A phenylalanine near the start of the bacterial quinol monooxygenase YgiN offers its ring from a beta strand, in a site where strands, helices and a short loop come together. Here a 123-residue nanobody is changed trial by trial against that site, with each variant built from and compared with the running best. All structures and outcomes are computed, so every gain or loss in binding is a prediction rather than a measurement.

The target sequence: MKHFMIRYRFANGTTEAWHGEIARFIAALDNDPELKGRIVYRCLKVRDDASYFHLASAADDQAVKTLQQRDFFKHYTERTRQVAEGGDVAVTPIDWIAETAAA

The starting nanobody: EVQLVESGGGLVKPGGSLRLSCAASGRTISYAGMAWFRQAPGKEREFVSAISWDGDTEYADSVKGRFTISRDNAKNSLYLQMNSLRAEDTAVYYCAASQWLYRSDDETLYHYWGQGTLVTVSS

The two are predicted to dock like this:
Amino acid sequence: MKHFMIRYRFANGTTEAWHGEIARFIAALDNDPELKGRIVYRCLKVRDDASYFHLASAADDQAVKTLQQRDFFKHYTERTRQVAEGGDVAVTPIDWIAETAAA
Amino acid sequence: EVQLVESGGGLVKPGGSLRLSCAASGRTISYAGMAWFRQAPGKEREFVSAISWDGDTEYADSVKGRFTISRDNAKNSLYLQMNSLRAEDTAVYYCAASQWLYRSDDETLYHYWGQGTLVTVSS
Repeated sequence: MKHFMIRYRFANGTTEAWHGEIARFIAALDNDPELKGRIVYRCLKVRDDASYFHLASAADDQAVKTLQQRDFFKHYTERTRQVAEGGDVAVTPIDWIAETAAA
Repeated sequence: EVQLVESGGGLVKPGGSLRLSCAASGRTISYAGMAWFRQAPGKEREFVSAISWDGDTEYADSVKGRFTISRDNAKNSLYLQMNSLRAEDTAVYYCAASQWLYRSDDETLYHYWGQGTLVTVSS
């Protein structure tokens, strides 16, 4: 399982419009029969701040290859760069160290 | 900001070898997918080779077995070793970097581009 963190500061456009684009991207992941259940994607924003960070996981290398072939993913990565301050988007591989059990 | 500067282009005879370098500055590209593209006069830019942040590689069929892509994250650099060069390899070669971690042959996934270095393969 592969995990990633995406970080940027929002600077261009309105947050309402950008959150609508994010929602459409999430819906495209949910409706893709080859990606559903293989990509987990959470989009988070620091409250009262321009900082965003997204946490994403892919089941394996094939899920990553499938995702990057999708037009909606390519469009989403370009739009993220366009809304980010200075076009500055950091994508970093991360490790899942631990989590608590479900209650 | 990320800046990419290619070097190592030049004139070489058919069958010869050449090594291209791409130095990144402004910030580290250690986690970026990187690629080489080329554009011959009067033609569209085409994929040559790509490498993921973790070293996984891809080659266009036309260069497979002759070209080798590599990266040196400590030097913030990308390389292309070109062997058994042919006249049809004549082109401007572009270094590209992605915000994304993984290689792709699709130029729309690359967000940073160098100005290019000319390679001429001629008698």

Numbering is sequential along each chain and follows no antibody scheme. That phenylalanine is the target's Phe4, and in the starting model it meets Trp100, Leu101 and Tyr102 from the nanobody's third binding loop, CDR3. The other loops, CDR1 and CDR2, both reach the target's Pro93.

The first trial introduces Y31N+R103Q, which is predicted to lower binding. In CDR1, Tyr31 rests against the target's Thr92 and Pro93, while the smaller asparagine keeps only Pro93. In CDR3, Arg103 sits near a like charge, the target's Lys65, but its backbone hydrogen-bonds to the target's Gln68. Glutamine removes the charge and only grazes Gln68. The binder's Trp100 gains a contact with the target's Val64, apparently too little to offset the losses.

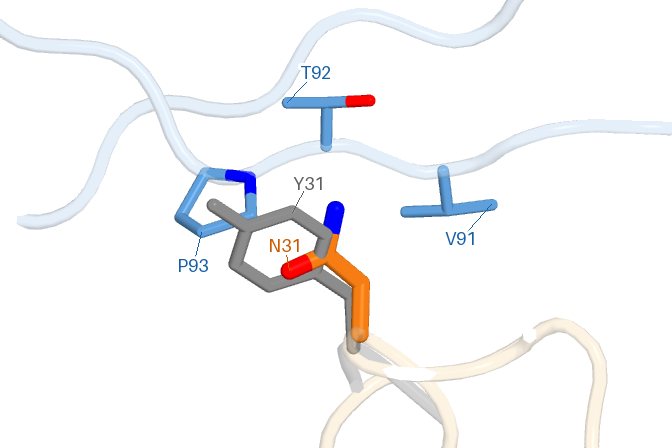
Y31N beside the target's Val91, Thr92 and Pro93, with the old side chain in gray, the new one in orange and target residues in blue. The close-ups each come from a single predicted structure, whose polar contacts are dashed; the discussion ignores those that don't recur across predictions.

Against the target, Q99G+H111L makes for a far worse predicted binder. Both original CDR3 residues lean on the target's Arg81, and Gln99 also touches Val89 and hydrogen-bonds to the backbone of Gly87. Glycine has no side chain to offer, and leucine lacks histidine's polar ring. The variant cannot be placed reliably on the target, so there are no new contacts to say which loss matters more.

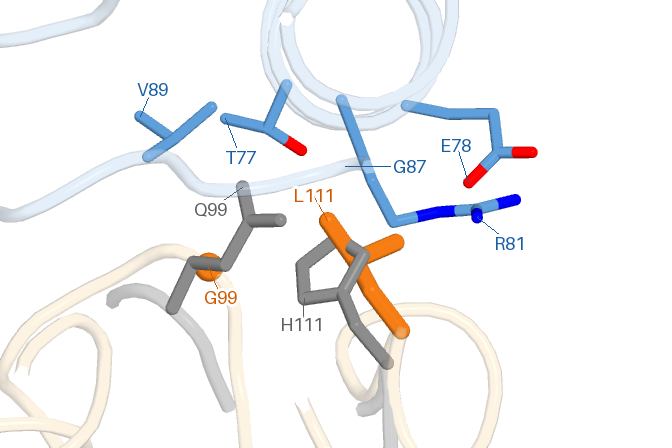
Q99G+H111L with the target's Thr77, Glu78, Arg81, Gly87 and Val89.

There is reason to expect that Q99W+S104L makes binding much weaker. Tryptophan puts a bulky double ring where Gln99 fits against the target's Arg81 and Val89, while leucine replaces a CDR3 serine that only brushes the target's Gln68. No dependable bound arrangement emerges. Crowding at position 99 is plausible, though the leucine could also disturb the loop.

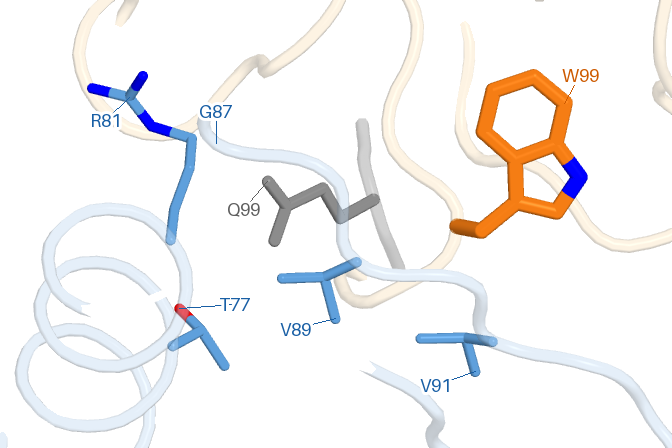
Q99W among the target's Thr77, Arg81, Gly87, Val89 and Val91.

Judged against the running best, Y31N alone gives a modelled hold that is about the same. The tyrosine's packing against the target's Thr92 and Pro93 gives way to glancing contact with those residues and Val91, so the ring seems dispensable. This points to R103Q, alone or in combination, as the likely source of the first trial's decline.

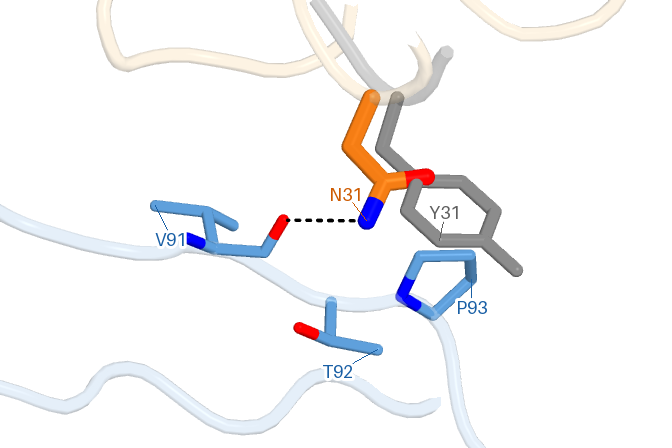
Y31N next to the target's Val91, Thr92 and Pro93.

Next comes Y31M+D106Y, and predicted binding worsens sharply. Methionine replaces the ring lying on the target's Thr92 and Pro93, and tyrosine removes the negative charge with which Asp106, in CDR3, forms a salt bridge to the target's Lys74. The model finds no convincing fit. Since position 31 tolerates asparagine, the lost salt bridge is the likelier cause, although this pair does not isolate it.

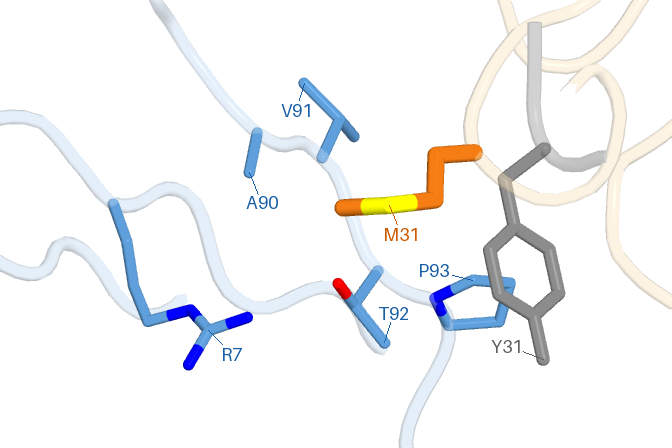
Y31M with the target's Arg7, Ala90, Val91, Thr92 and Pro93.

Introducing W100L+H111Y is expected to lower binding greatly. The binder's Trp100 nestles against the target's Phe4, Phe73 and Val91 and hydrogen-bonds to Gln68. Leucine is also hydrophobic, but its side chain is smaller and cannot make that bond. Tyrosine meanwhile puts a larger ring where His111 meets the target's Arg81. The resulting complex is too uncertain to interpret, and either change may contribute.

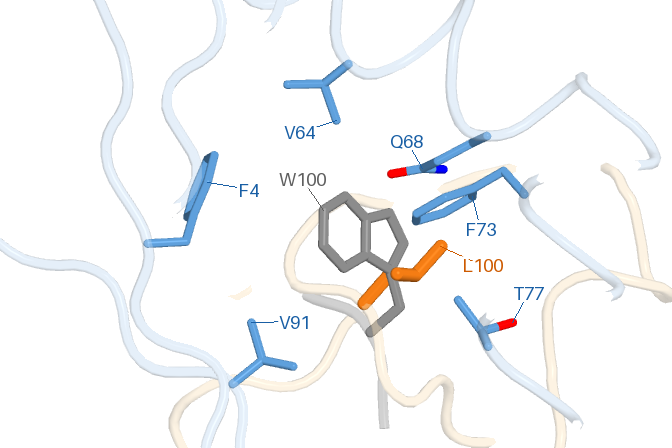
W100L among the target's Phe4, Val64, Gln68, Phe73, Thr77 and Val91.

Q99Y makes for a better binder in the prediction. Glutamine's contact with the target's Arg81 and its hydrogen bond to Gly87 are given up. Tyrosine keeps Val89, adds packing against Thr77 and Val91, and hydrogen-bonds to the backbone of Thr77, while the binder's His111 also settles against that threonine. A ring tipped with a hydroxyl seems well suited here, covering nonpolar surface while reaching a polar partner on the helix. Q99Y is carried forward in the running best.

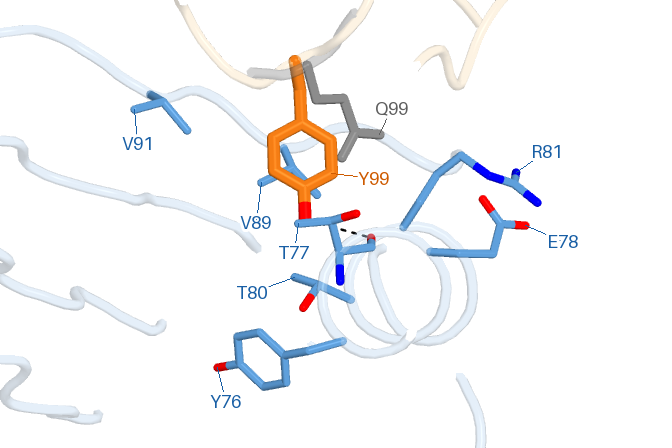
Q99Y with the target's Tyr76, Thr77, Glu78, Thr80, Arg81, Val89 and Val91.

R27I+W100Q can be expected to make binding far weaker. In CDR1, Arg27 forms a salt bridge with the target's Asp88 and a hydrogen bond to the backbone of Val89, neither of which an isoleucine side chain can supply. Glutamine at 100 could in principle still bond to the target's Gln68, but it lacks the broad aromatic face that meets Phe4 and Phe73. With both changes present, the nanobody has no well-defined position on the target.

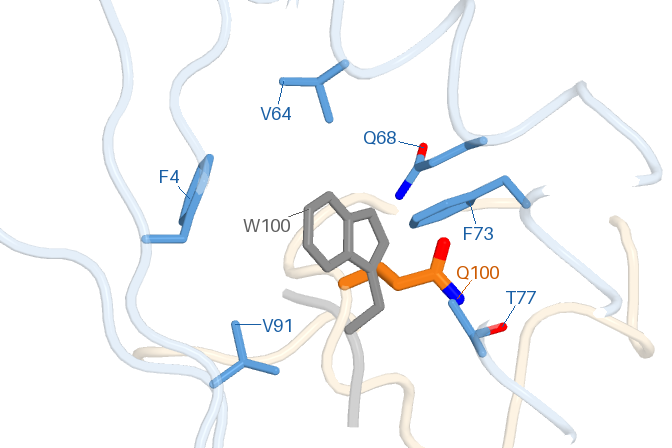
W100Q with the target's Phe4, Val64, Gln68, Phe73, Thr77 and Val91.

Compared with the running best, the Y31R+A32F variant has a firmer predicted hold. Arg31 keeps the tyrosine's contact with the target's Pro93 but not with Thr92, and position 32 makes no lasting target contact as either alanine or phenylalanine. The gains appear elsewhere: the binder's Glu1 forms a backbone-to-backbone hydrogen bond with the target's Gly86, and its Arg27 now presses against Asp88. The pair may adjust how CDR1 sits, though neither change can be credited alone. Both are kept.

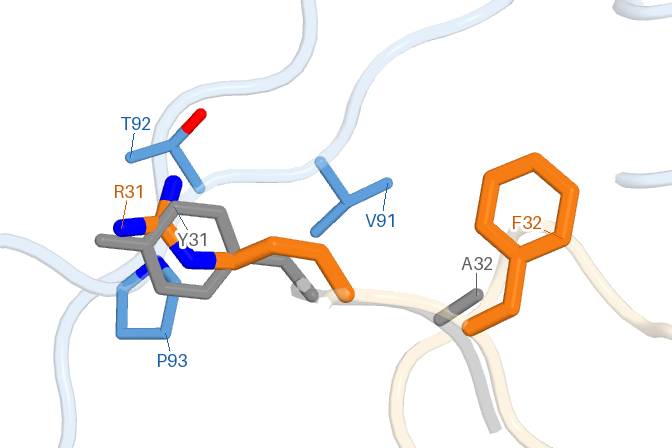
Y31R+A32F near the target's Val91, Thr92 and Pro93.

The next change is Y99I, and computed binding falls steeply. Isoleucine is short and branched, with no hydroxyl to reproduce Tyr99's bond to the backbone of the target's Thr77, and the variant yields no trustworthy complex. Although the target's Val89 and Val91 are close by, hydrophobic character alone appears insufficient at this position.

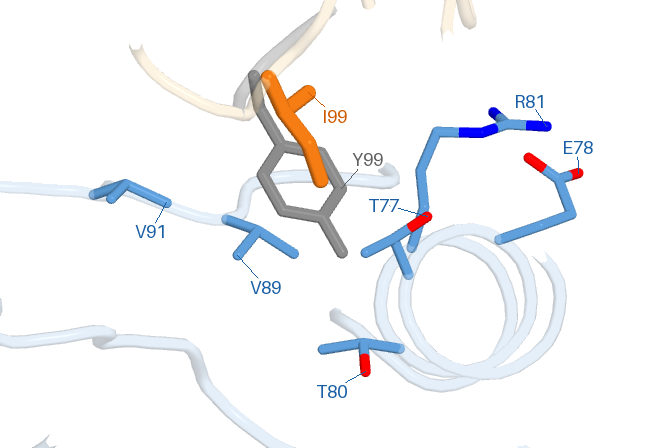
Y99I among the target's Thr77, Glu78, Thr80, Arg81, Val89 and Val91.

Introducing Y99S+H111D is predicted to lower binding severely. Serine retains a hydroxyl but is probably too short to span the target's Thr77, Val89 and Val91 as tyrosine does. In the running best, His111 hydrogen-bonds to Thr77 and lies against both it and Arg81. Aspartate might look like a partner for that arginine, but the model settles on no clear binding mode in which to see such a pairing.

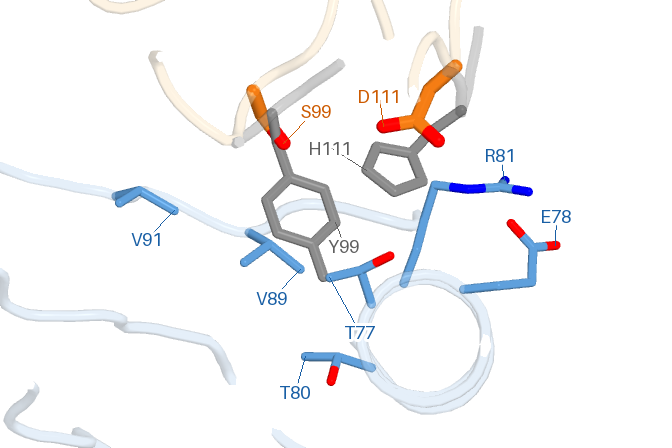
Y99S+H111D with the target's Thr77, Glu78, Thr80, Arg81, Val89 and Val91.

Against the target, S30R+G33A makes for a better predicted binder. Neither CDR1 position touches the target consistently, before or after, so contacts do not explain the result. Alanine restricts a backbone more than glycine and might steady the loop, but that is conjecture, and the arginine could matter as much. Both changes join the running best.

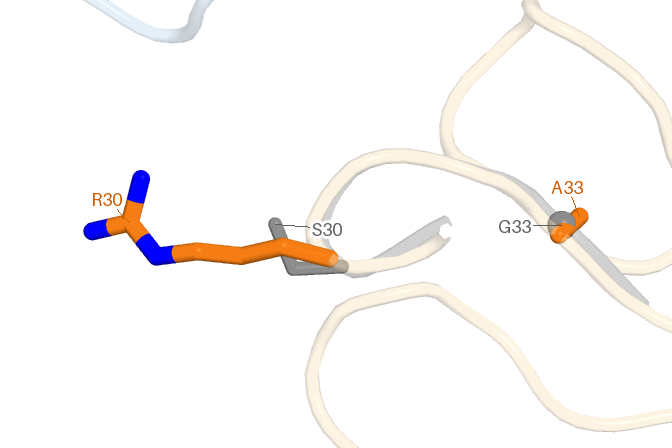
S30R+G33A in the nanobody, with no target residue near enough to be drawn.

There is reason to expect much weaker binding from Y102R+Y112N. The binder's Tyr102 covers the target's Phe4 and Val64, a nonpolar patch that probably suits a charged arginine poorly. At the end of CDR3, Tyr112 lies against the target's Arg81 and hydrogen-bonds to the backbone of Gly87, a long reach for asparagine. Without these rings the nanobody's placement becomes unreliable, and their separate contributions remain unclear.

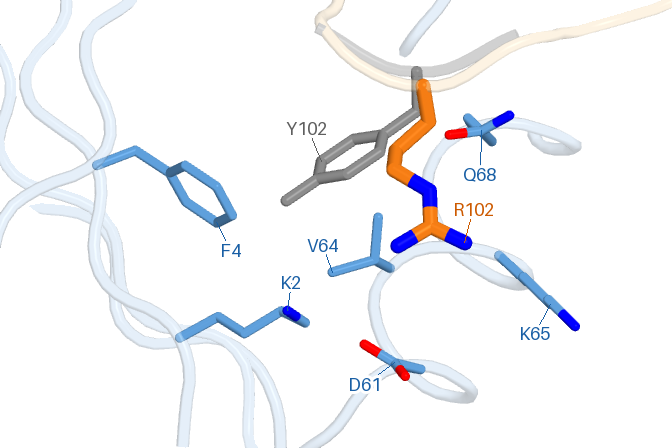
Y102R, with the variant laid onto the earlier design's pose, beside the target's Lys2, Phe4, Asp61, Val64, Lys65 and Gln68.

Set against the running best, the T108Y variant's modelled hold is neither appreciably firmer nor looser. Threonine at this CDR3 position only skims the target's Lys74, and tyrosine does the same. The larger side chain seems to find nothing more to grip at the rim of the interface, and Thr108 stays.

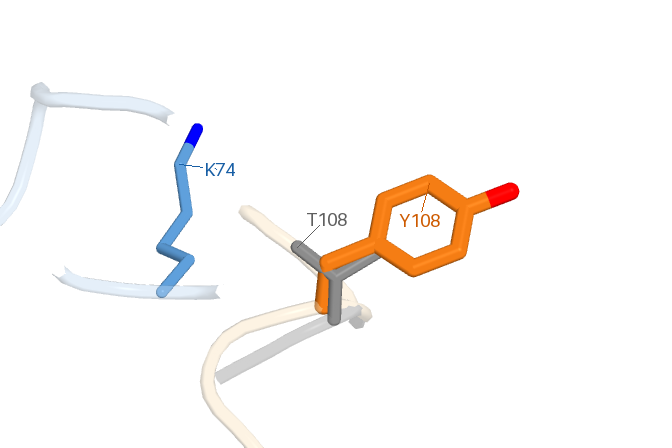
T108Y beside the target's Lys74.

With Y112T, predicted binding worsens. Tyrosine's contact with the target's Arg81 and its hydrogen bond to the Gly87 backbone both disappear, and threonine makes no consistent contact in their place, presumably because it is too short. The binder's Glu1 picks up a salt bridge with Arg81, but this does not appear to make up the difference.

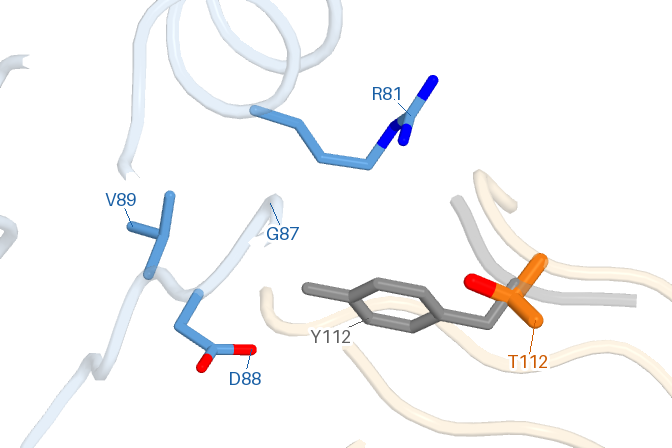
Y112T with the target's Arg81, Gly87, Asp88 and Val89.

Introducing R31N+Y99Q is expected to lower binding. In the running best, Arg31 now hydrogen-bonds to the target's Thr92 and rests on Thr92 and Pro93, whereas asparagine hardly reaches that strand. Glutamine at 99 bonds to the backbones of the target's Gly87 and Val89 and still touches Val89, but gives up Thr77 and Val91. The effects spread: the binder's Trp100 loses its contact with Phe4 and its bond to Gln68 while gaining the target's Ile6, Tyr76 and Thr77, and the binder's Arg27 no longer presses on Asp88. This fits the earlier preference for tyrosine at 99, though position 31 may share responsibility.

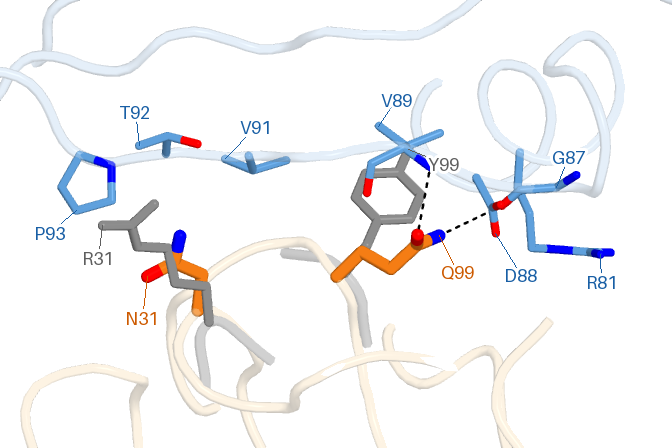
R31N+Y99Q with the target's Arg81, Gly87, Asp88, Val89, Val91, Thr92 and Pro93.

W100M makes for a far worse binder in the model. Tryptophan contacts the target's Phe4, Gln68, Phe73 and Val91 and hydrogen-bonds to Gln68, while methionine retains only Phe73. Because the change comes alone, it strongly suggests that a flexible hydrophobic chain cannot stand in for the wide, rigid indole ring and its hydrogen-bond donor. That agrees with the large predicted losses in the pairs containing leucine or glutamine here.

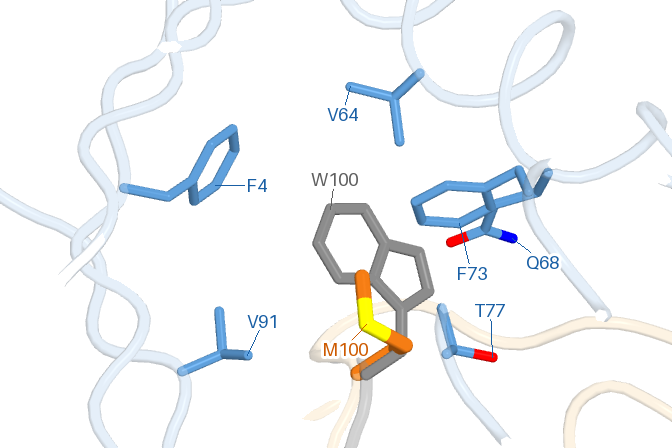
W100M among the target's Phe4, Val64, Gln68, Phe73, Thr77 and Val91.

The best design overall carries S30R+Y31R+A32F+G33A+Q99Y. It is predicted to bind far better than the starting nanobody, and its interface is modelled with confidence.

Its sequence: EVQLVESGGGLVKPGGSLRLSCAASGRTIRRFAMAWFRQAPGKEREFVSAISWDGDTEYADSVKGRFTISRDNAKNSLYLQMNSLRAEDTAVYYCAASYWLYRSDDETLYHYWGQGTLVTVSS

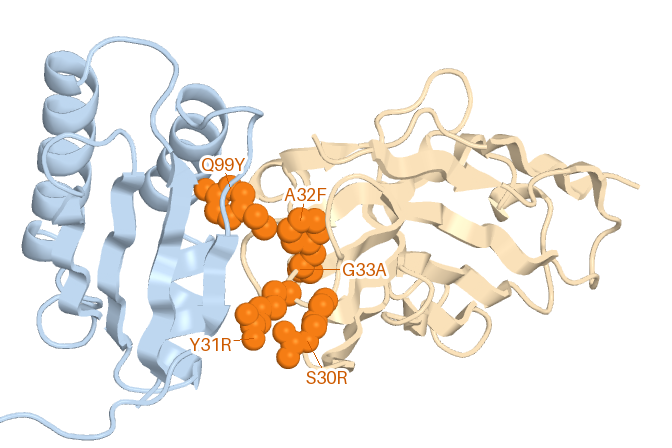
The whole final complex, with the target in pale blue, the binder in pale orange and the side chains that differ from the start as orange spheres.

For this target, the predictions favor an interface carried by aromatic CDR3 side chains that both pack and hydrogen-bond. The clearest cases are tryptophan at 100, against the target's Phe4, Gln68, Phe73 and Val91; tyrosine at 99, spanning Thr77, Val89 and Val91; and tyrosine at 112, reaching Arg81 and Gly87. Around them, the binder's Leu101, Tyr102 and Leu109 supply nonpolar surface, Asp106 pairs with the target's Lys74, and Arg103 and His111 bond to the target's Gln68 and Thr77 respectively, although none of these is tested alone.

Outside CDR3, the favored design keeps Arg27 by the target's Asp88 and Trp53 on its Pro93. Position 31 is more forgiving, and the stretch Arg30, Arg31, Phe32 and Ala33 is preferred even though most of it makes no steady contact. The predictions argue against smaller side chains at 99, 100 or 112, even hydrophobic ones at 99 and 100. More tentatively, since those changes come in pairs, they also discourage tryptophan at 99, a charge at 102 and loss of the acid at 106.